# Tuning a minibinder against a CENP-V/GFA domain protein

The surface this binder covers combines a patch of β-strands with the proline-rich tail at the target's C-terminus, and it mixes nonpolar side chains with charged ones. The target is a CENP-V/GFA domain-containing protein from a Gammaproteobacteria bacterium, and the chain shown may be just one domain of it.

Target sequence: MADQVQGRCLCGAVTFETDAVPTAQILCYCSDCQSVSGGPAYAAYLVPLANVALLSGEVSAFTVTAESGRQNTRKFCTQCGSRVWAEIPELSMASVSGFALPRGHFRPEGLHRAGNAPDWCVLDERLPAFPPEA

Starting binder, 89 residues: GYREFLRELAERPGLTASEAFREILRFLFRELKERRRRRREAGEPPTPDVDDPDVVFLELMEAIKQAGAKTAQELIRVFERFMEELGSR

Folding the sequences together gives this model.
Amino acid sequence: MADQVQGRCLCGAVTFETDAVPTAQILCYCSDCQSVSGGPAYAAYLVPLANVALLSGEVSAFTVTAESGRQNTRKFCTQCGSRVWAEIPELSMASVSGFALPRGHFRPEGLHRAGNAPDWCVLDERLPAFPPEA
Amino acid sequence: GYREFLRELAERPGLTASEAFREILRFLFRELKERRRRRREAGEPPTPDVDDPDVVFLELMEAIKQAGAKTAQELIRVFERFMEELGSR
Repeated sequence: MADQVQGRCLCGAVTFETDAVPTAQILCYCSDCQSVSGGPAYAAYLVPLANVALLSGEVSAFTVTAESGRQNTRKFCTQCGSRVWAEIPELSMASVSGFALPRGHFRPEGLHRAGNAPDWCVLDERLPAFPPEA
Repeated sequence: GYREFLRELAERPGLTASEAFREILRFLFRELKERRRRRREAGEPPTPDVDDPDVVFLELMEAIKQAGAKTAQELIRVFERFMEELGSR
């Protein structure tokens, strides 16, 4: 059994668990992620879709078709509205909100779509960016 | 190519895992961009497995995780195998 970590929404009504060691961790600057987070980026903790388990509470869902053509279904606590994870079935991946996890657990490894970062935003130059800008 | 890049990277004194990972990803995405450019100029259709940087990123990260690679040298070995497979597509 792989080690697990528990996450929660802002109000605590939604709790879930997932892998303590993710497949990847990124800061995503795409416009959808900015709209959802209300900040310059979304902290994406990427795990296999099958490895996210709701433990308590109720989530609502909202699906968009991303620029890639892939469906992305974001899950939110029905009580407080906090985003807890997103599901990307075409990749068999979930994107868990890094700040729904215990403090300090999320540590980004890369910058996704960094060209969309606001010009006032300082990017961590130690982290690789992808995809390359056109 | 990537073999010379990896040889030079592996010889860098004091190379940390974080530095190796950063350099590997920078090289990878530069190579993917160049592959897409060459295919476009040759009139070839895109190949989703190697033209989608999101897919390639996730495949590399999964390979790193499955190998349990934690040191710079382990990351370099995983990436070498990854690039061999990628070139066969």

In the starting model, the binder's helix 2 runs along the tail, from target E125 to E133. Helix 3 lies over the strands, around target T23, A24, I26 and M93, and its N-terminal end meets target R70 and H112.

All structures and binding outcomes here come from computation, and none from experiment. Each variant carries one substitution and is compared with the template, meaning the best design up to that point.

## 1. L25->R

Binder L25, in helix 2, rests against target P128. The L25->R variant is predicted to perform far worse against the target than the template, and we keep the leucine.

The model cannot place this variant reliably, so there are no new contacts to read. A proline ring offers a nonpolar surface, and putting a charged guanidinium group there probably spoils the fit and costs desolvation energy.

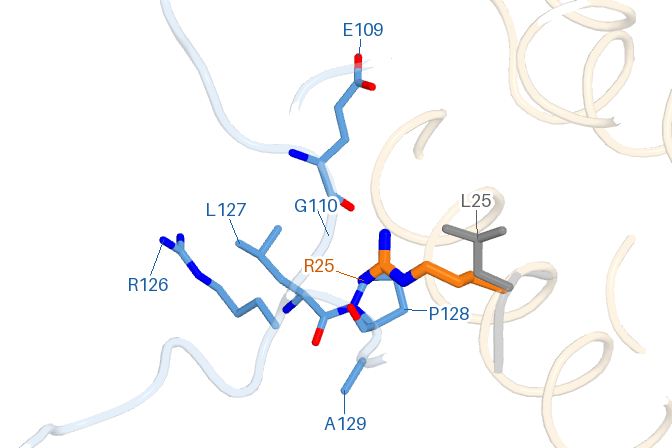
L25->R laid onto the earlier design's pose near target R126, L127 and P128, with the old side chain gray, the new one orange and target residues blue. Each close-up shows one of several predicted models, with close polar atoms joined by dashes; the text follows the consensus of the predictions, so the two can differ.

## 2. K33->H

Further along helix 2, binder K33 lies against target P132 and hydrogen-bonds to the backbone of E133. With K33->H, predicted affinity falls, and the lysine stays.

Again the binding mode is uncertain. Lysine can lay its methylenes on a proline while its amine reaches a carbonyl beyond. Histidine, shorter and mostly neutral, presumably cannot do both.

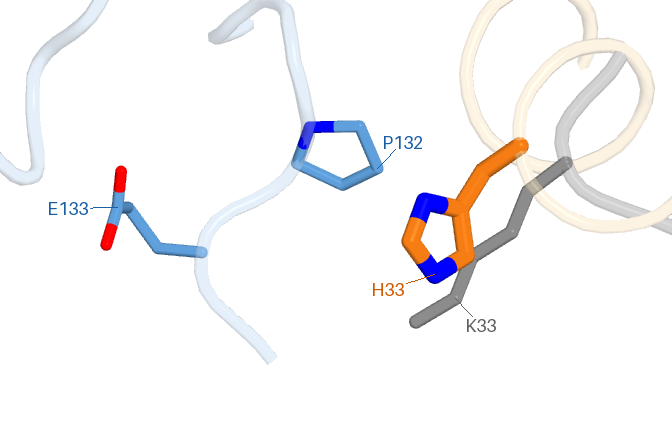
K33->H beside target P132 and E133.

## 3. F57->I

Binder F57, in helix 3, touches target A24 and I26 on the strands and F130 on the tail. With F57->I in place, the target is predicted to be engaged far less well than by the template, which remains as it is.

No dependable pose emerges. Isoleucine is hydrophobic too, but it is smaller and β-branched, and likely fails to span the space between strands and tail.

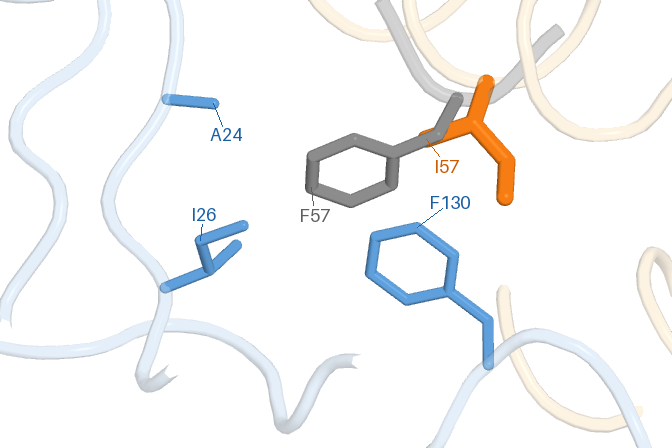
F57->I laid onto the earlier design's pose, with target A24, I26 and F130.

## 4. F57->L

Leucine now replaces the same phenylalanine, the one contacting target A24, I26 and F130. Versus the template, F57->L is probably a far weaker binder, and it is dropped.

This variant also lacks a trustworthy placement. Leucine suits a helix well and has no β-branch, so branching cannot be the whole explanation at this position. The two results together suggest that the site needs the size and flat face of the aromatic ring.

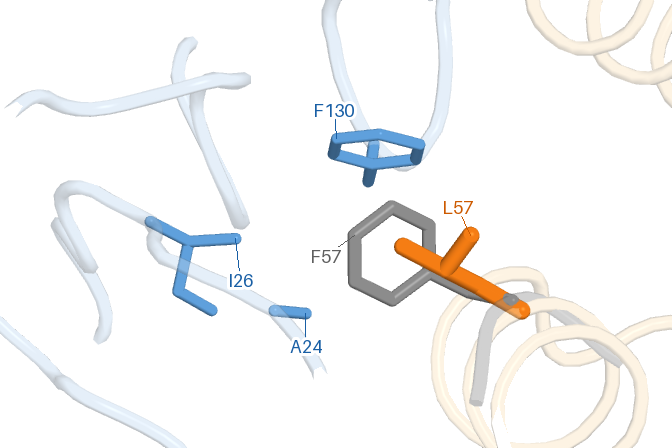
F57->L among target A24, I26 and F130.

## 5. F21->M

Binder F21, in helix 2, leans on target E109. As for F21->M, it is predicted to bind about as well as the template, so F21 is retained.

The methionine makes no persistent contact with the target. Since losing the ring costs so little, its contact with a glutamate probably contributes little.

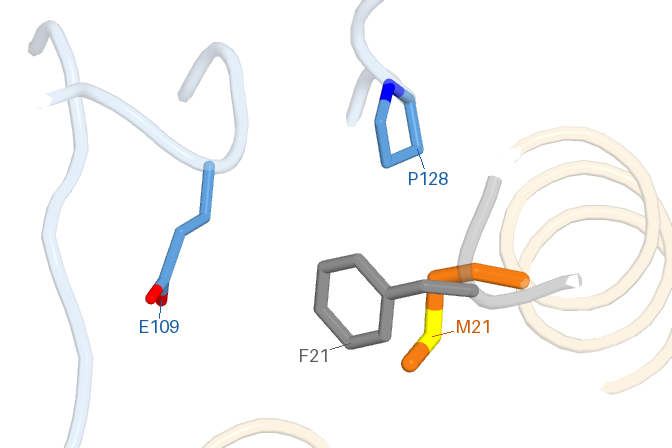
F21->M near target E109 and P128.

## 6. E62->A

Binder E62, in helix 3, hydrogen-bonds to target T23. In the prediction, E62->A performs better against the target than the template and takes its place.

The alanine only grazes T23. Nearby, binder L58 gains a contact with target L46, and binder K65 moves its backbone hydrogen bond from target V21 to P22. The glutamate's hydrogen bond may not have repaid the cost of partly burying a charge, and a small, helix-favoring residue may let helix 3 settle more comfortably.

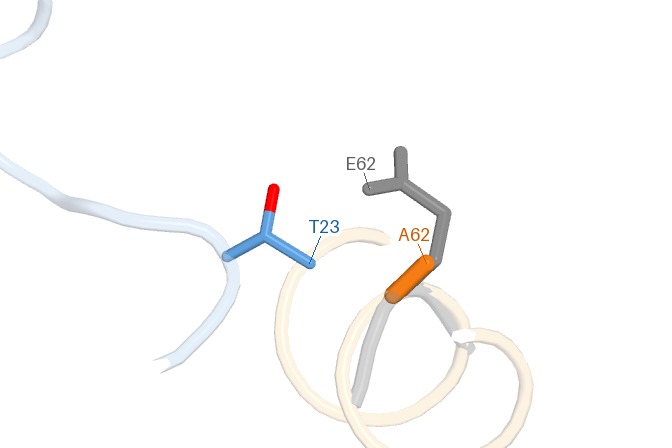
E62->A next to target T23.

## 7. R22->Y

In the current template, binder R22 of helix 2 contacts only target R126. Predicted affinity improves with R22->Y, and this variant, which also carries A62, becomes the template.

The tyrosine lies along target R126, L127 and P128. Binder K33 regains its hydrogen bond to the target E133 backbone, while K65 loses the one to P22. An aromatic ring is a good partner for arginine and proline alike, so the gain plausibly comes from broader packing, perhaps helped by separating two positive charges.

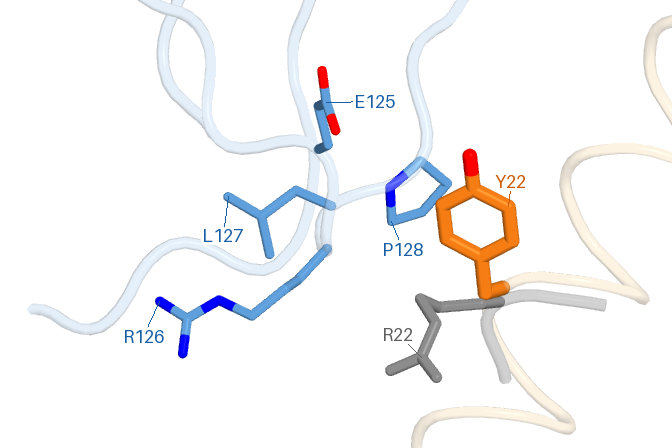
R22->Y along target E125, R126, L127 and P128.

## 8. K65->F

Binder K65, in helix 3, now forms a salt bridge with target D19, hydrogen-bonds to the V21 backbone and touches V21 and P22. With K65->F, the modelled engagement of the target is far poorer than the template's, and the lysine is kept.

The binder adopts a different pose, with the phenylalanine against target T23, L46, V47, P48, S92 and M93. That looks like generous packing, but it belongs to a rearranged complex. I suspect that losing the lysine's polar contacts and adding a ring draws the binder away from a better overall fit.

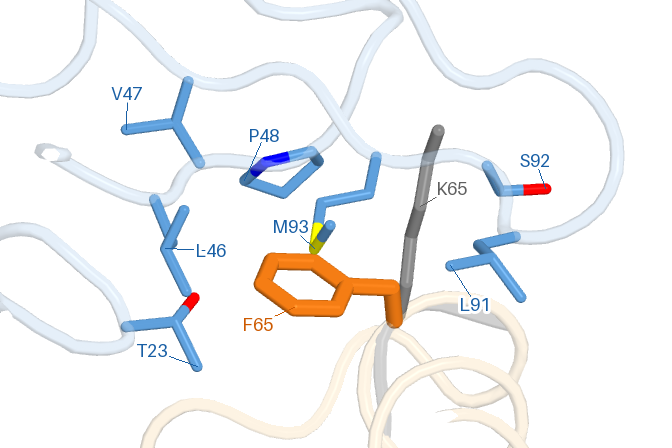
K65->F with the old binder laid onto the new pose, near target T23, L46, V47, P48, S92 and M93.

## 9. D54->S

Near the start of helix 3, binder D54 makes a salt bridge with target R70 and a hydrogen bond to H112. Relative to the template, D54->S is expected to be a much weaker binder, so the aspartate stays.

Serine merely brushes target R70 and A134, and the interface shifts. Binder F29 trades target P132 for P131, Y22 loses R126, and K33 loses P132. New contacts, binder R36 with target E133 and binder L58 with target L91, evidently do not compensate. The carboxylate appears to be an anchor that a short, neutral hydroxyl cannot replace.

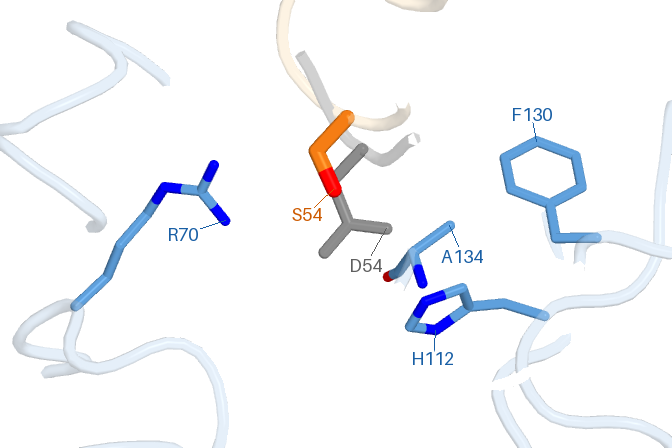
D54->S with target R70, H112, F130 and A134.

## 10. F29->I

Binder F29, in helix 2, sits against target F130 and P132. Here is how F29->I comes out: it is predicted to bind far worse, and the template stands.

Isoleucine touches the same residues, and binder K65 even adds hydrogen bonds to the backbone of target P22 and T23. The contacts alone therefore do not explain the drop. Perhaps a branched aliphatic group matches the target's rings less closely than a flat one does.

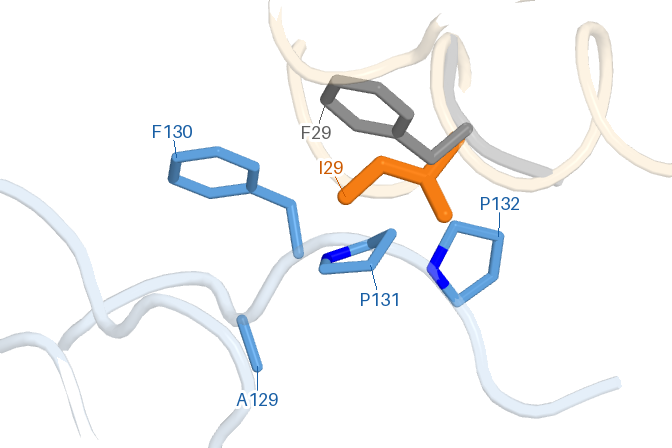
F29->I against target F130, P131 and P132.

## 11. Y22->W

Binder Y22 covers target R126, L127 and P128. The Y22->W variant is computed to perform far worse against the target than the template, so the tyrosine carries forward.

Tryptophan keeps only P128, while binder K65 picks up a hydrogen bond to the target P22 backbone. Aromatic character is apparently not enough here. The bulkier indole probably cannot lie along the tail as tyrosine does.

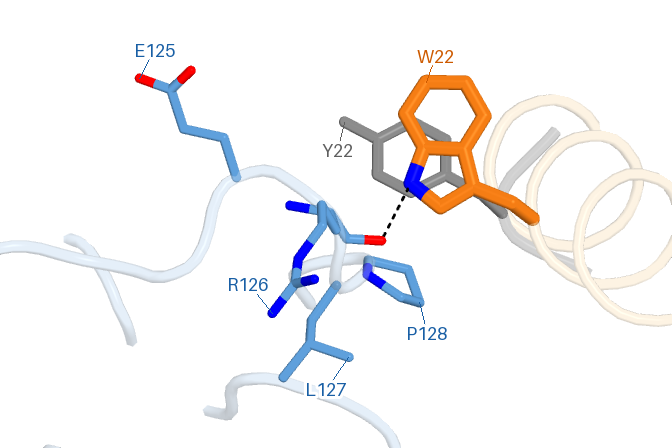
Y22->W beside target E125, R126, L127 and P128.

## 12. P53->D

Binder P53, at the start of helix 3, touches target P131. With P53->D, predicted affinity rises, and the variant becomes the template, retaining Y22 and A62.

The aspartate still contacts P131 and nothing else changes, so the contacts leave the gain unexplained. Aspartate is favorable in a helix's first turn, and it adds negative charge beside binder D52 and D54, which both pair with target R70. Either effect could contribute.

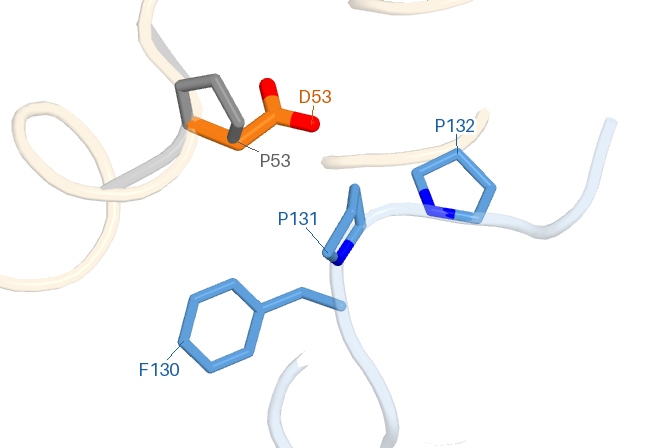
P53->D near target F130, P131 and P132.

## 13. F29->Y

This substitution adds a hydroxyl to binder F29, the ring against target F130 and P132. With F29->Y in place, the target is predicted to be held far less well than by the template, and we keep the phenylalanine.

Tyrosine retains both partners, and binder K65 gains hydrogen bonds to the backbone of target P22 and T23. Binder K33, however, loses both P132 and E133, so the hydroxyl may be nudging the end of the tail aside. Taken with the isoleucine result, this suggests a site closely matched to phenylalanine's shape.

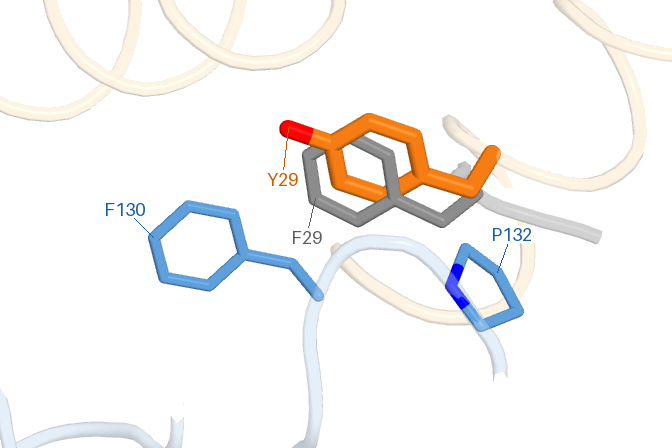
F29->Y against target F130 and P132.

## 14. R36->E

Binder R36, in helix 2, has no lasting contact with the target in the template. Versus the template, R36->E is probably a far weaker binder, and it is not carried forward.

The model finds no reliable pose, and there is no direct contact whose loss would explain that. Charge reversal might repel the nearby acidic end of the target, around E133, or disturb the binder's own helix.

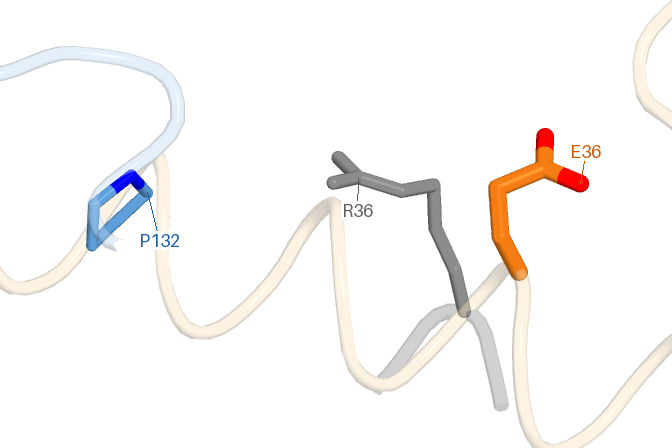
R36->E near target P132.

## 15. E84->D

Binder E84 lies in helix 4, clear of the target. The prediction for E84->D is that it binds about the same, and the template is left alone.

Aspartate makes no contact either. Shortening a side chain away from the interface while keeping its charge would be expected to matter little.

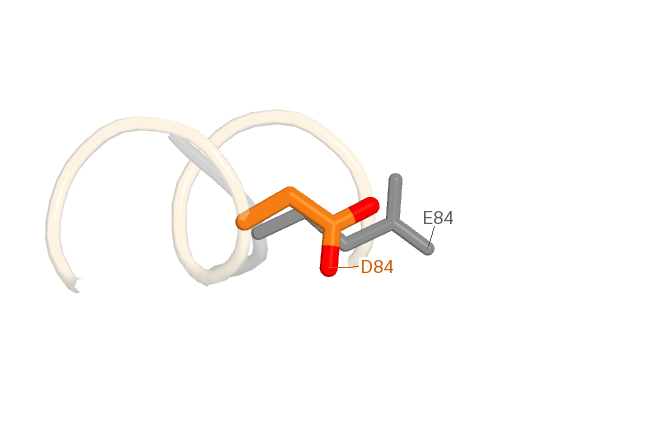
E84->D, with no target residue close enough to be drawn.

## 16. R26->D

Binder R26, in helix 2, hydrogen-bonds to the target E125 backbone in the starting model but has no stable partner in the current template. In the prediction, R26->D performs on par with the template, and the arginine stays.

The aspartate does not engage the target either. The early hydrogen bond seems dispensable by now, and charge reversal is tolerated here, unlike at binder position 36.

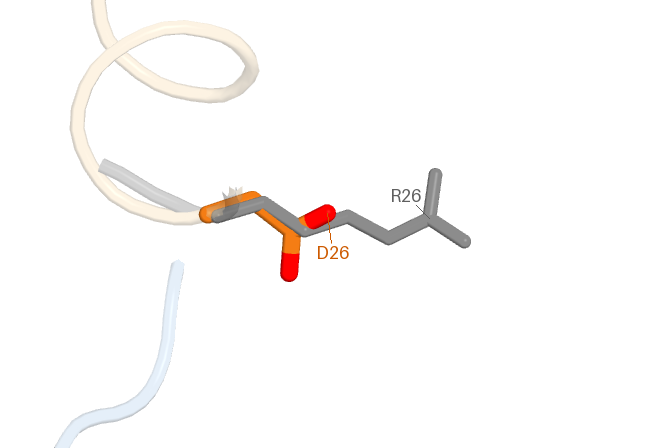
R26->D, with no target residue near enough to be shown.

## The resulting design

The best design overall is the one from variant 12, combining E62->A, R22->Y and P53->D. It is predicted to bind far better than the starting design, and its interface is modelled with confidence.

Final binder: GYREFLRELAERPGLTASEAFYEILRFLFRELKERRRRRREAGEPPTPDVDDDDVVFLELMAAIKQAGAKTAQELIRVFERFMEELGSR

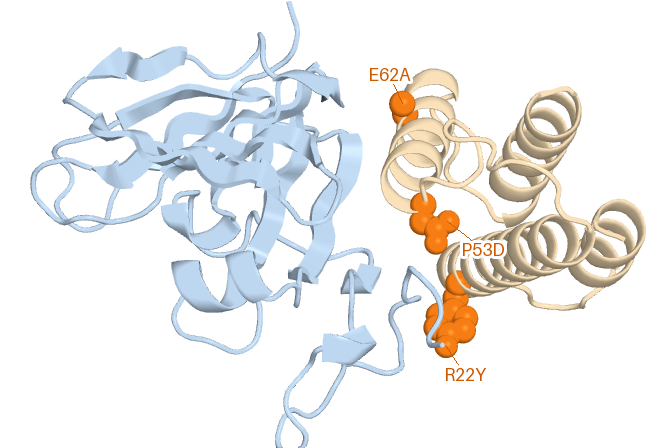
The whole final complex, with the target pale blue, the binder pale orange and the side chains that differ from the start as orange spheres.

## What this target wants

Along the target's tail, the predictions favor closely fitted side chains on binder helix 2: tyrosine at 22 over R126 to P128, leucine at 25 on P128, phenylalanine at 29 against F130 and P132, and lysine at 33 reaching the E133 backbone. Arginine is preferred to glutamate at 36, even without a direct contact.

On helix 3, they favor phenylalanine at 57, bridging target A24, I26 and F130, and aspartate at 54, holding target R70 and H112. Aspartate also suits 53, and a small alanine suits 62. Lysine is preferred at 65, although its partners vary between models and end up as target T23 and E109. Binder D52, L58 and M61 contact the target too, but are untested, while positions 21, 26 and 84 tolerate the substitutions tried.

The predictions argue against arginine on the target's P128, histidine at binder position 33, removing the charge at 54 and a ring at 65. They also warn against treating similar side chains as interchangeable: aliphatic residues at 57, isoleucine or tyrosine at 29 and tryptophan at 22 all sharply weaken predicted binding.